# Substitutions in a minibinder against a Streptomyces cupin

A phenylalanine, followed by a glycine and a proline where a strand gives way to a loop, is the landmark of the site studied here. The target is the Cupin 2 conserved barrel domain-containing protein of Streptomyces mangrovisoli, possibly represented by a single domain. All structures and binding outcomes described here were predicted by computer, and none was measured.

Target sequence: MPKVSKLTASRVQQFGPVTDRREDMDGYTVEFVSFAADADLDGPLQALPGGQCPCPHWGYVFAGHVRFVFDDHEEVYETGDAFYTPPGHRPYVDAGTELLQFSPTEQLAELEQAIAKWMSQQQDG

Starting minibinder, 77 residues: GPLPRNSPLAQRLRREIRREVRRLIRAARENPSEHTFFAMMDAYWIKQQLKKDLTEAELRALLAKARQALEDFIAAN

This is the structural model for those sequences.
């Protein structure tokens, strides 16, 4: 049975101040995410209707602080919180945050493909 | 403090960074893989940093990061 730990992963990737360590487990993608600086996805989420992430997350905050903004409210999670973020959110993460999240693999892949395609088109101008 | 945007050094470093970013994007397009998303995200993040007023040290760090991101992508694919 597969597992992933904070210090190991089959896939380790980075962008800017963010390090992602992930594994696919029976239809869910499990990610340990470390944030070396404040981060958000407002730019990349422009690829999506409403500028919001449609992929649900179930997660846990090992350290730090994350804010998920919805149309008419926001939720703040911090060290020791387990959480569920339904579709329609925008994340704002403080530097030093270490979190775990589970996302349906197909929905996450569709999200990432849409963002990558949009960014490719933006670069060509 | 930040270099003036029109200084020759700032202009040269920013041109070099943009060149490396274009190379990363081209590599990711030409070699689609599981690494494509993060390569595109890194390219986007670097371009967003270039919208800011930056010190020489920050510009050199971005150039190093752009070069490393490209090397990492090529090595993975």
């Amino acid at each position: 049975m597969p597992k992933v730990s904070k210090l190991t992963a089959s896939r380790v990737q980075q962008f800017g101040p963010v390090t992602d360590r992930r594994e696919d487990m029976d239809g869910y993608t499990v990610e340990f995410v470390s944030f070396a600086a404040d981060a958000d996805l407002d730019g990349p989420l422009q690829a999506l209707p409403g500028g919001q992430c449609p992929c649900p997350h179930w997660g846990y905050v090992f350290a730090g602080h994350v804010r998920f903004v919805f149309d008419d409210h926001e939720e703040v999670y911090e060290t020791g919180d387990a959480f569920y973020t339904p579709p329609g959110h925008r994340p704002y993460v403080d530097a030093g945050t270490e979190l775990l999240q589970f996302s349906p693999t197909e929905q996450l892949a569709e999200l990432e493909q849409a963002i990558a395609k949009w960014m490719s088109q933006q670069q060509d101008g | 403090g930040p270099l003036p945007r029109n200084s020759p050094l700032a202009q040269r470093l920013r041109r070099e960074i943009r060149r490396e970013v274009r190379r990363l994007i081209r590599a990711a397009r030409e070699n689609p893989s599981e690494h494509t998303f993060f390569a595109m995200m890194d390219a986007y993040w670097i371009k967003q940093q270039l919208k800011k007023d930056l010190t020489e040290a920050e510009l050199r760090a971005l150039l190093a990061k752009a070069r490393q991101a490209l090397e990492d992508f090529i090595a993975a694919n």

The binder's second helix lay across the site, with Phe38, Met41 and Asp42 meeting the landmark, target Phe15. Binder Phe37 and Met40 rested on the target helix spanning Glu112 to Asp124, while the binder's first and third helices supplied flanking contacts. Each mutant was made from the running best, initially the starting design, and compared with it. All substitutions were in the binder.

## 1. Thr36 to Ser and Tyr44 to Met

With Thr36 changed to Ser and Tyr44 to Met, predicted affinity was much lower. Both positions lie in the second helix, where Thr36 had only grazed target Ala116 and Tyr44 had packed against target Gly43, Pro44 and Met119. The mutant could not be placed reliably on the target. Exchanging a flat ring for a flexible chain may have loosened that packing, although the two substitutions were not separated.

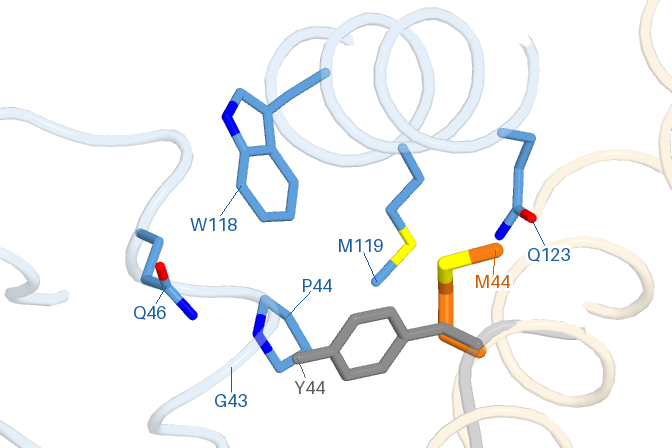
Tyr44 to Met, laid onto the earlier pose near target Gly43, Pro44 and Met119, with the old side chain gray, the new one orange and target residues blue. In every panel, a dashed line is a polar contact in that particular model; a bond that most other predictions lack is treated as absent in the text.

## 2. Tyr44 to Val

Tyr44 to Val alone had a strongly negative predicted effect. Again no trustworthy pose emerged, so the new contacts were unknown. Valine is short, branched and a modest helix former, and it probably could not cover target Gly43, Pro44 and Met119 as the tyrosine ring had.

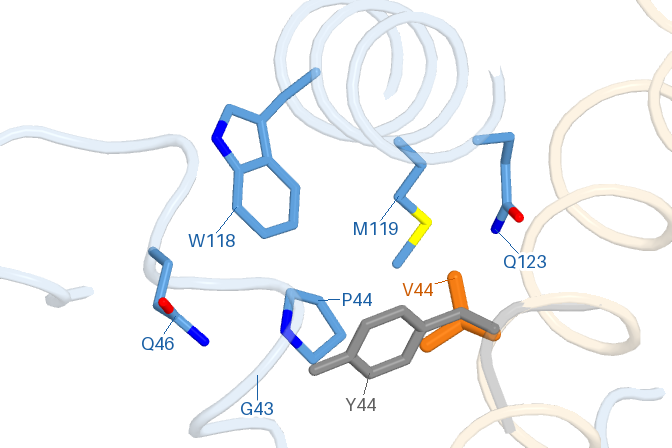
Tyr44 to Val, overlaid on the earlier pose beside target Gly43, Pro44 and Met119.

## 3. Lys65 to Tyr

Computed binding went up when Lys65, in the third helix, became Tyr. Like lysine, tyrosine lay against target Gly16 and hydrogen-bonded to its backbone. Glycine leaves the backbone accessible, and a rigid ring may present a hydrogen-bonding group there more steadily than a flexible chain does. Binder Ile25 lost its contact with target Gln123, but the mutant became the running best.

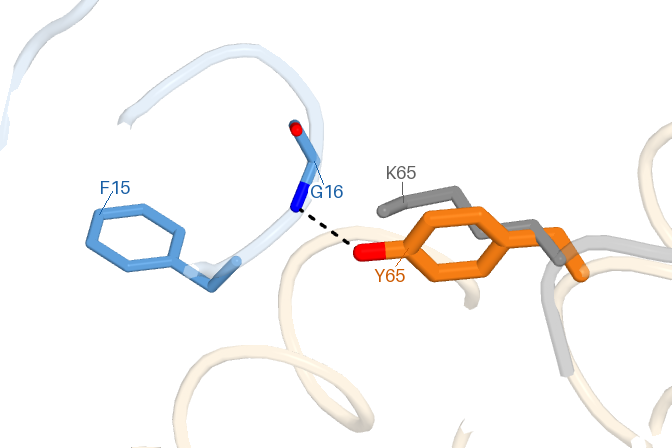
Lys65 to Tyr, with target Phe15 and Gly16.

## 4. Tyr65 to Ser

Replacing the new Tyr65 with Ser was expected to hurt badly. Both the packing and the hydrogen bond at target Gly16 disappeared, leaving the position without a stable contact. Serine also carries a hydroxyl, but apparently holds it too close to the helix to reach the target.

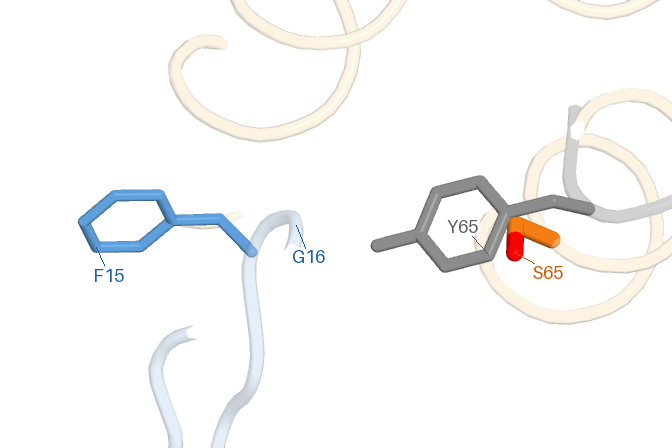
Tyr65 to Ser, with target Phe15 and Gly16.

## 5. Glu34 to Val and Tyr65 to Ala

Glu34 to Val together with Tyr65 to Ala left predicted affinity far lower. Glu34, in the loop before the second helix, had formed a salt bridge and a backbone hydrogen bond with target Arg11. Valine cannot pair with that charge, and alanine lacks the reach of tyrosine toward target Gly16. The pose was too uncertain to show which loss mattered more.

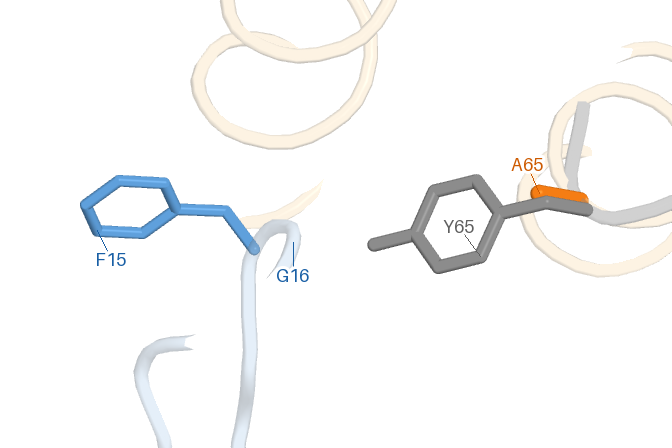
Tyr65 to Ala, overlaid on the earlier pose near target Phe15 and Gly16.

## 6. Phe38 to Ser and Tyr44 to His

The predicted effect of Phe38 to Ser with Tyr44 to His was negative. Phe38 had spread over target Gln13, Gln14, Phe15, Asp20 and Arg22, whereas serine reached only Gln13. Histidine, another flat ring, preserved the packing against target Gly43, Pro44 and Met119. The contacts therefore pointed to the loss of the phenylalanine, without excluding a cost from histidine.

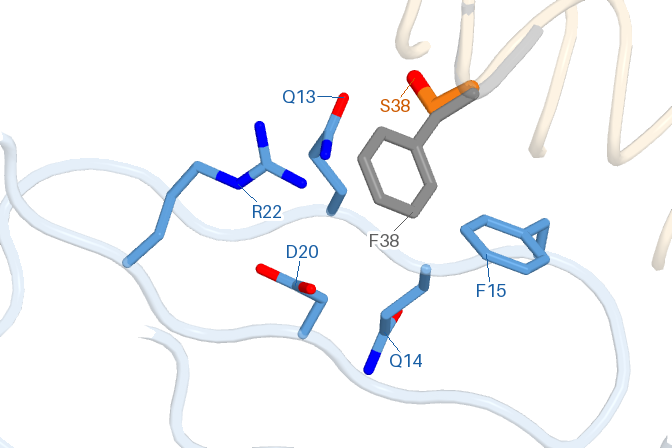
Phe38 to Ser, with target Gln13, Gln14, Phe15, Asp20 and Arg22.

## 7. Asp42 to Gly

Asp42 to Gly sent computed binding sharply down. From the second helix, aspartate had packed against target Phe15 and hydrogen-bonded to the backbone of target Gly16. Glycine made no lasting contact, the binder shifted, and its Arg29 lost a hydrogen bond to the backbone of target Ser120. The side chain at 42 probably helped fix the pose, and glycine may also have weakened the helix.

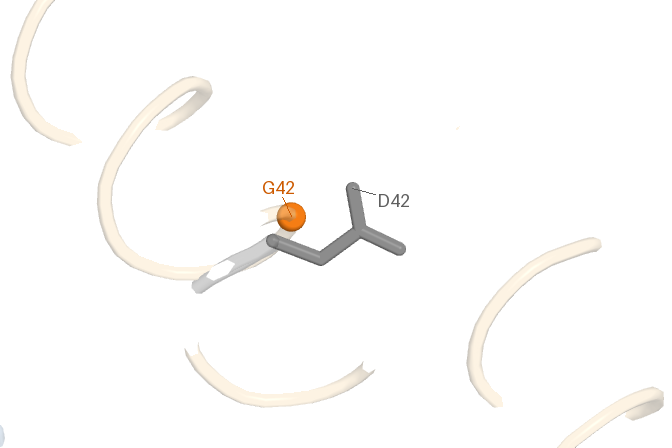
Asp42 to Gly, with the old binder laid onto the new pose and no target residue near enough to draw.

## 8. Glu34 to Gln and Tyr65 to Phe

Predicted affinity was much lower for the mutant combining Glu34 to Gln and Tyr65 to Phe. Neutral glutamine only brushed target Arg11, giving up the salt bridge and hydrogen bond. Phenylalanine still rested on target Gly16 but had no hydroxyl to bond with its backbone. Binder Phe38 also slipped off target Gln14. These conservative substitutions each removed polar interactions, and either could have contributed.

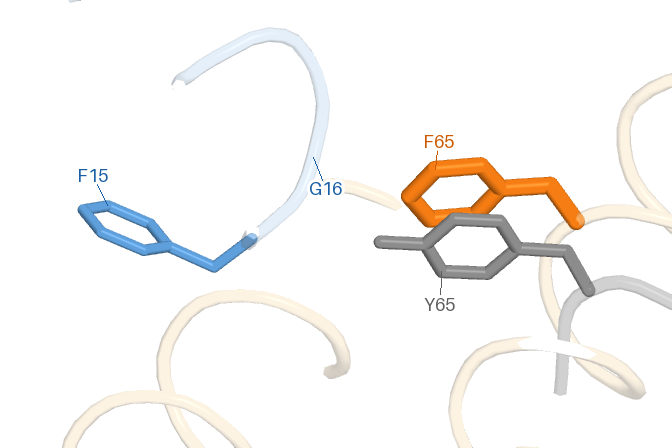
Tyr65 to Phe, with target Phe15 and Gly16.

## 9. Arg22 to Glu and Tyr44 to Phe

Changing binder Arg22 to Glu and Tyr44 to Phe was expected to hurt greatly. Arg22, in the first helix, had no persistent target contact, and Tyr44 had been seen only to pack, which phenylalanine should also manage. With no reliable pose for the mutant, the contacts did not explain the result. The charge reversal, the missing hydroxyl or both may have been responsible.

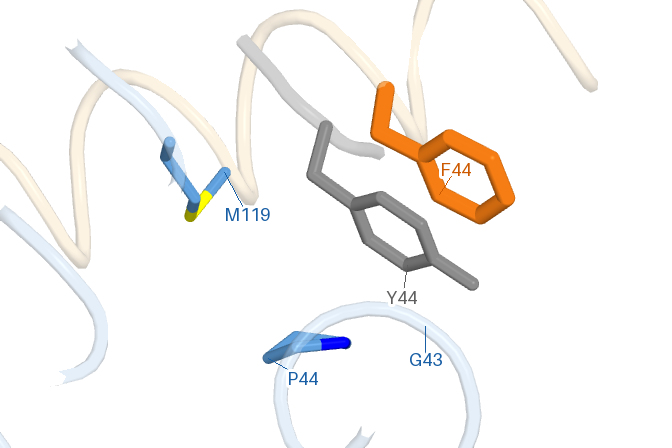
Tyr44 to Phe, with target Gly43, Pro44 and Met119.

## 10. Arg29 to Lys and Asp42 to Asn

Arg29 to Lys paired with Asp42 to Asn had a positive predicted effect. In the first helix, lysine kept the packing and backbone hydrogen bond at target Ser120. It also formed a salt bridge with target Asp124, which arginine had made at the start but lacked in the running best.

Asparagine stayed against target Phe15, while its hydrogen bond moved from the backbone of target Gly16 to that of Gln14. An amide can donate as well as accept hydrogen bonds, which may suit an exposed strand. Elsewhere, binder Ile25 regained target Gln123, and binder Phe38 lost target Arg22. Neither substitution could be credited alone, and both were carried forward with Tyr65 as the running best.

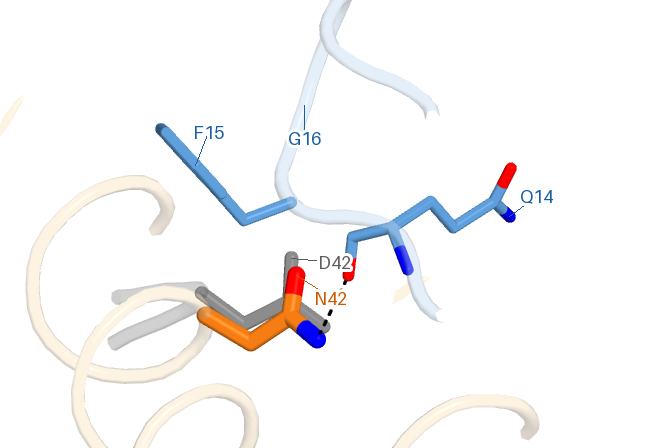
Asp42 to Asn, with target Gln14, Phe15 and Gly16.

## 11. Ile25 to Glu

Computed binding stayed about level after Ile25, in the first helix, was changed to Glu. The packing against target Gln123 vanished, as did the contact of binder Phe38 with target Gln14. Both therefore appeared dispensable, but the substitution offered no gain and was not kept.

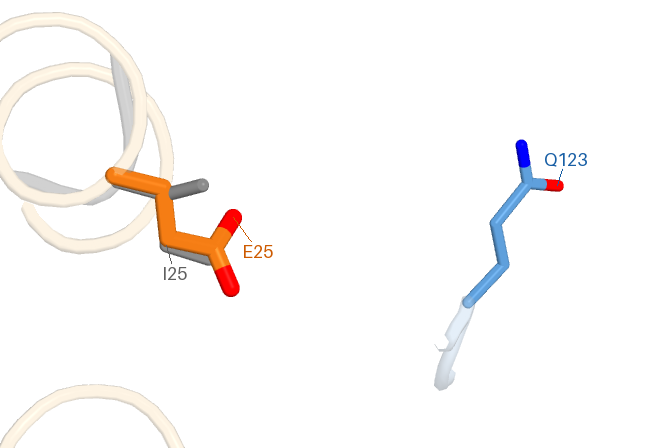
Ile25 to Glu, with target Gln123.

## 12. His35 to Ser

The predicted effect of His35 to Ser was neutral. At the start of the second helix, serine maintained the hydrogen bond to target Gln13, suggesting that a small polar group sufficed. Binder Glu34 gained a salt bridge with target Arg22, and binder Phe38 picked up that arginine while losing target Gln14. The running best was unchanged.

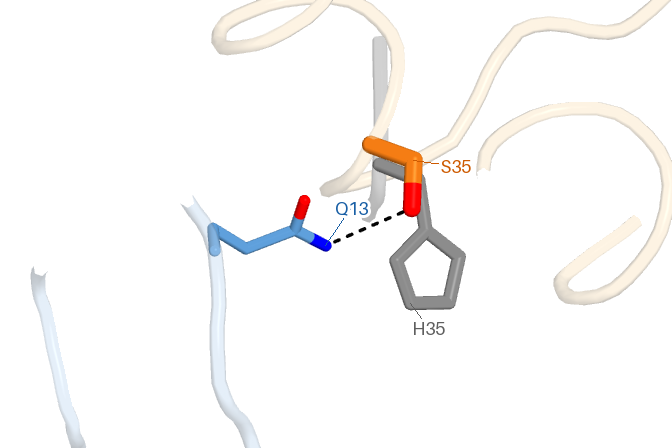
His35 to Ser, with target Gln13.

## 13. Lys29 to Ile and Phe38 to Asp

With Lys29 changed to Ile and Phe38 to Asp, computed binding went down. Isoleucine, shorter and uncharged, kept none of the contacts with target Ser120 and Asp124. Aspartate packed against and hydrogen-bonded to target Gln13, but gave up target Gln14, Phe15 and Asp20, whose negative charge may have repelled it. The salt bridge from binder Glu34 to target Arg11 also broke. The new hydrogen bond apparently could not offset these combined losses.

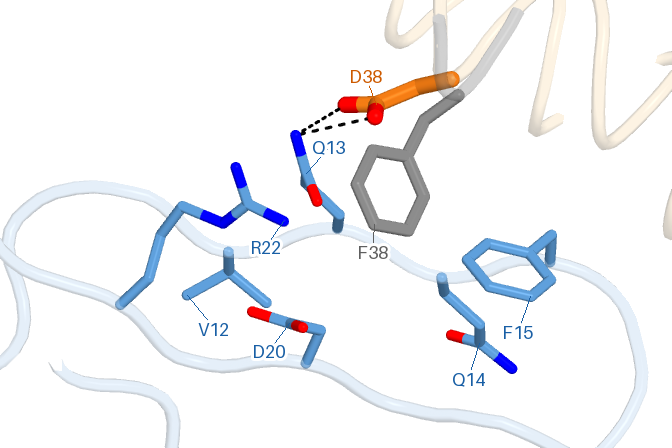
Phe38 to Asp, with target Gln13, Gln14, Phe15, Asp20 and Arg22.

## 14. Glu34 to Asp and His35 to Ser

Glu34 to Asp with His35 to Ser left predicted affinity essentially unchanged. The shorter acid only skimmed target Arg11 and Gln13, and serine no longer hydrogen-bonded to Gln13. Binder Phe38 again lost target Gln14. The Arg11 salt bridge and Gln13 hydrogen bond thus seemed optional in this background, although the retained negative charge may still have contributed. The pair was not adopted.

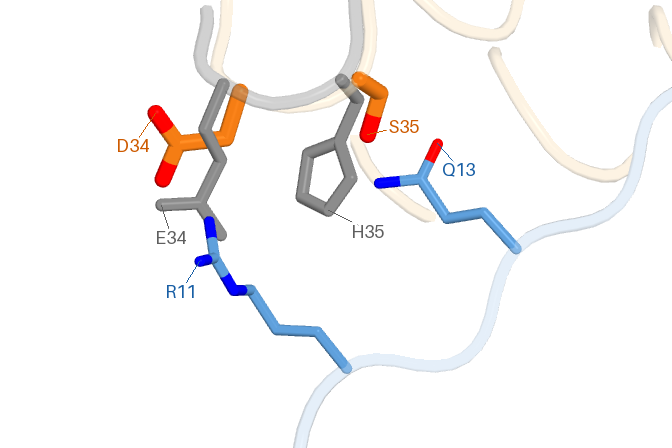
Glu34 to Asp and His35 to Ser, with target Arg11 and Gln13.

## 15. Asn42 to Ser and Tyr65 to Phe

For Asn42 to Ser with Tyr65 to Phe, the predicted effect was strongly negative. Serine retained the packing against target Phe15 and the hydrogen bond to the target Gln14 backbone. Phenylalanine spread over target Gln14, Phe15 and Gly16 but lost the hydrogen bond to Gly16. As in mutant 8, this suggested a role for the tyrosine hydroxyl, although neither mutant tested its removal alone.

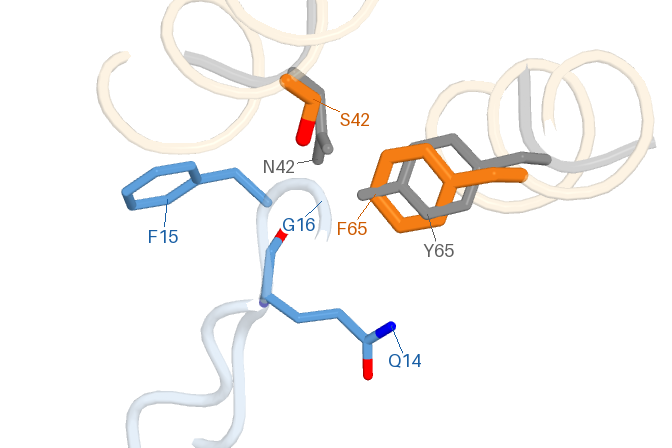
Asn42 to Ser and Tyr65 to Phe, with target Gln14, Phe15 and Gly16.

## 16. Met40 to Ala and Tyr65 to Ala

Met40 to Ala combined with Tyr65 to Ala was expected to hurt. From the second helix, methionine had covered target Ala116, Met119 and Ser120, whereas Ala40 touched only Met119. Ala65 made no stable contact. Binder Phe38 lost target Gln14, and binder Met41 lost target Met119. Binder Asn42 gained a hydrogen bond to the target Gly16 backbone, which may explain why the decline was milder than for other replacements of Tyr65.

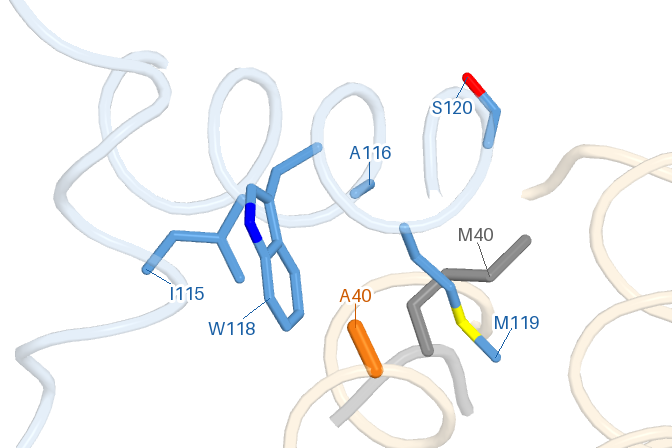
Met40 to Ala, with target Ile115, Ala116, Trp118, Met119 and Ser120.

## The final design

Mutant 10 was the best overall, carrying Arg29 to Lys, Asp42 to Asn and Lys65 to Tyr. Its interface was modelled with confidence, and its predicted affinity was much higher than that of the starting design.

Final sequence: GPLPRNSPLAQRLRREIRREVRRLIRAAKENPSEHTFFAMMNAYWIKQQLKKDLTEAELRALLAYARQALEDFIAAN

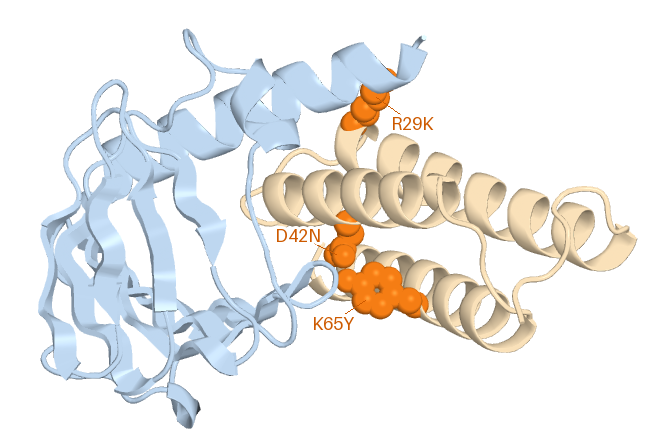
The final complex, with the target pale blue, the binder pale orange and side chains that differ from the start as orange spheres.

## What this target wants from a binder

The predictions favored polar groups that reach the target backbone on either side of its Phe15. Tyrosine was preferred at binder position 65, where it both packed and hydrogen-bonded at target Gly16. Asparagine at 42, bonding to target Gln14, was favored jointly with lysine at 29, which engaged target Ser120 and Asp124.

They also favored large side chains along the binder's second helix: Tyr44 against target Gly43, Pro44 and Met119, and, on the evidence of paired substitutions, Phe38 beside target Phe15 and Met40 on the target helix. Binder Phe37, Met41, Trp45 and Lys47 contacted the target but were never varied. Positions 25 and 35 tolerated the changes tried, and position 34 accepted another acid.

The clearest substitutions to avoid were glycine at 42, valine at 44 and serine at 65, each predicted to be very costly alone. Mutants with alanine or phenylalanine at 65, or without the acid at 34, were also disfavored, although each carried a second substitution.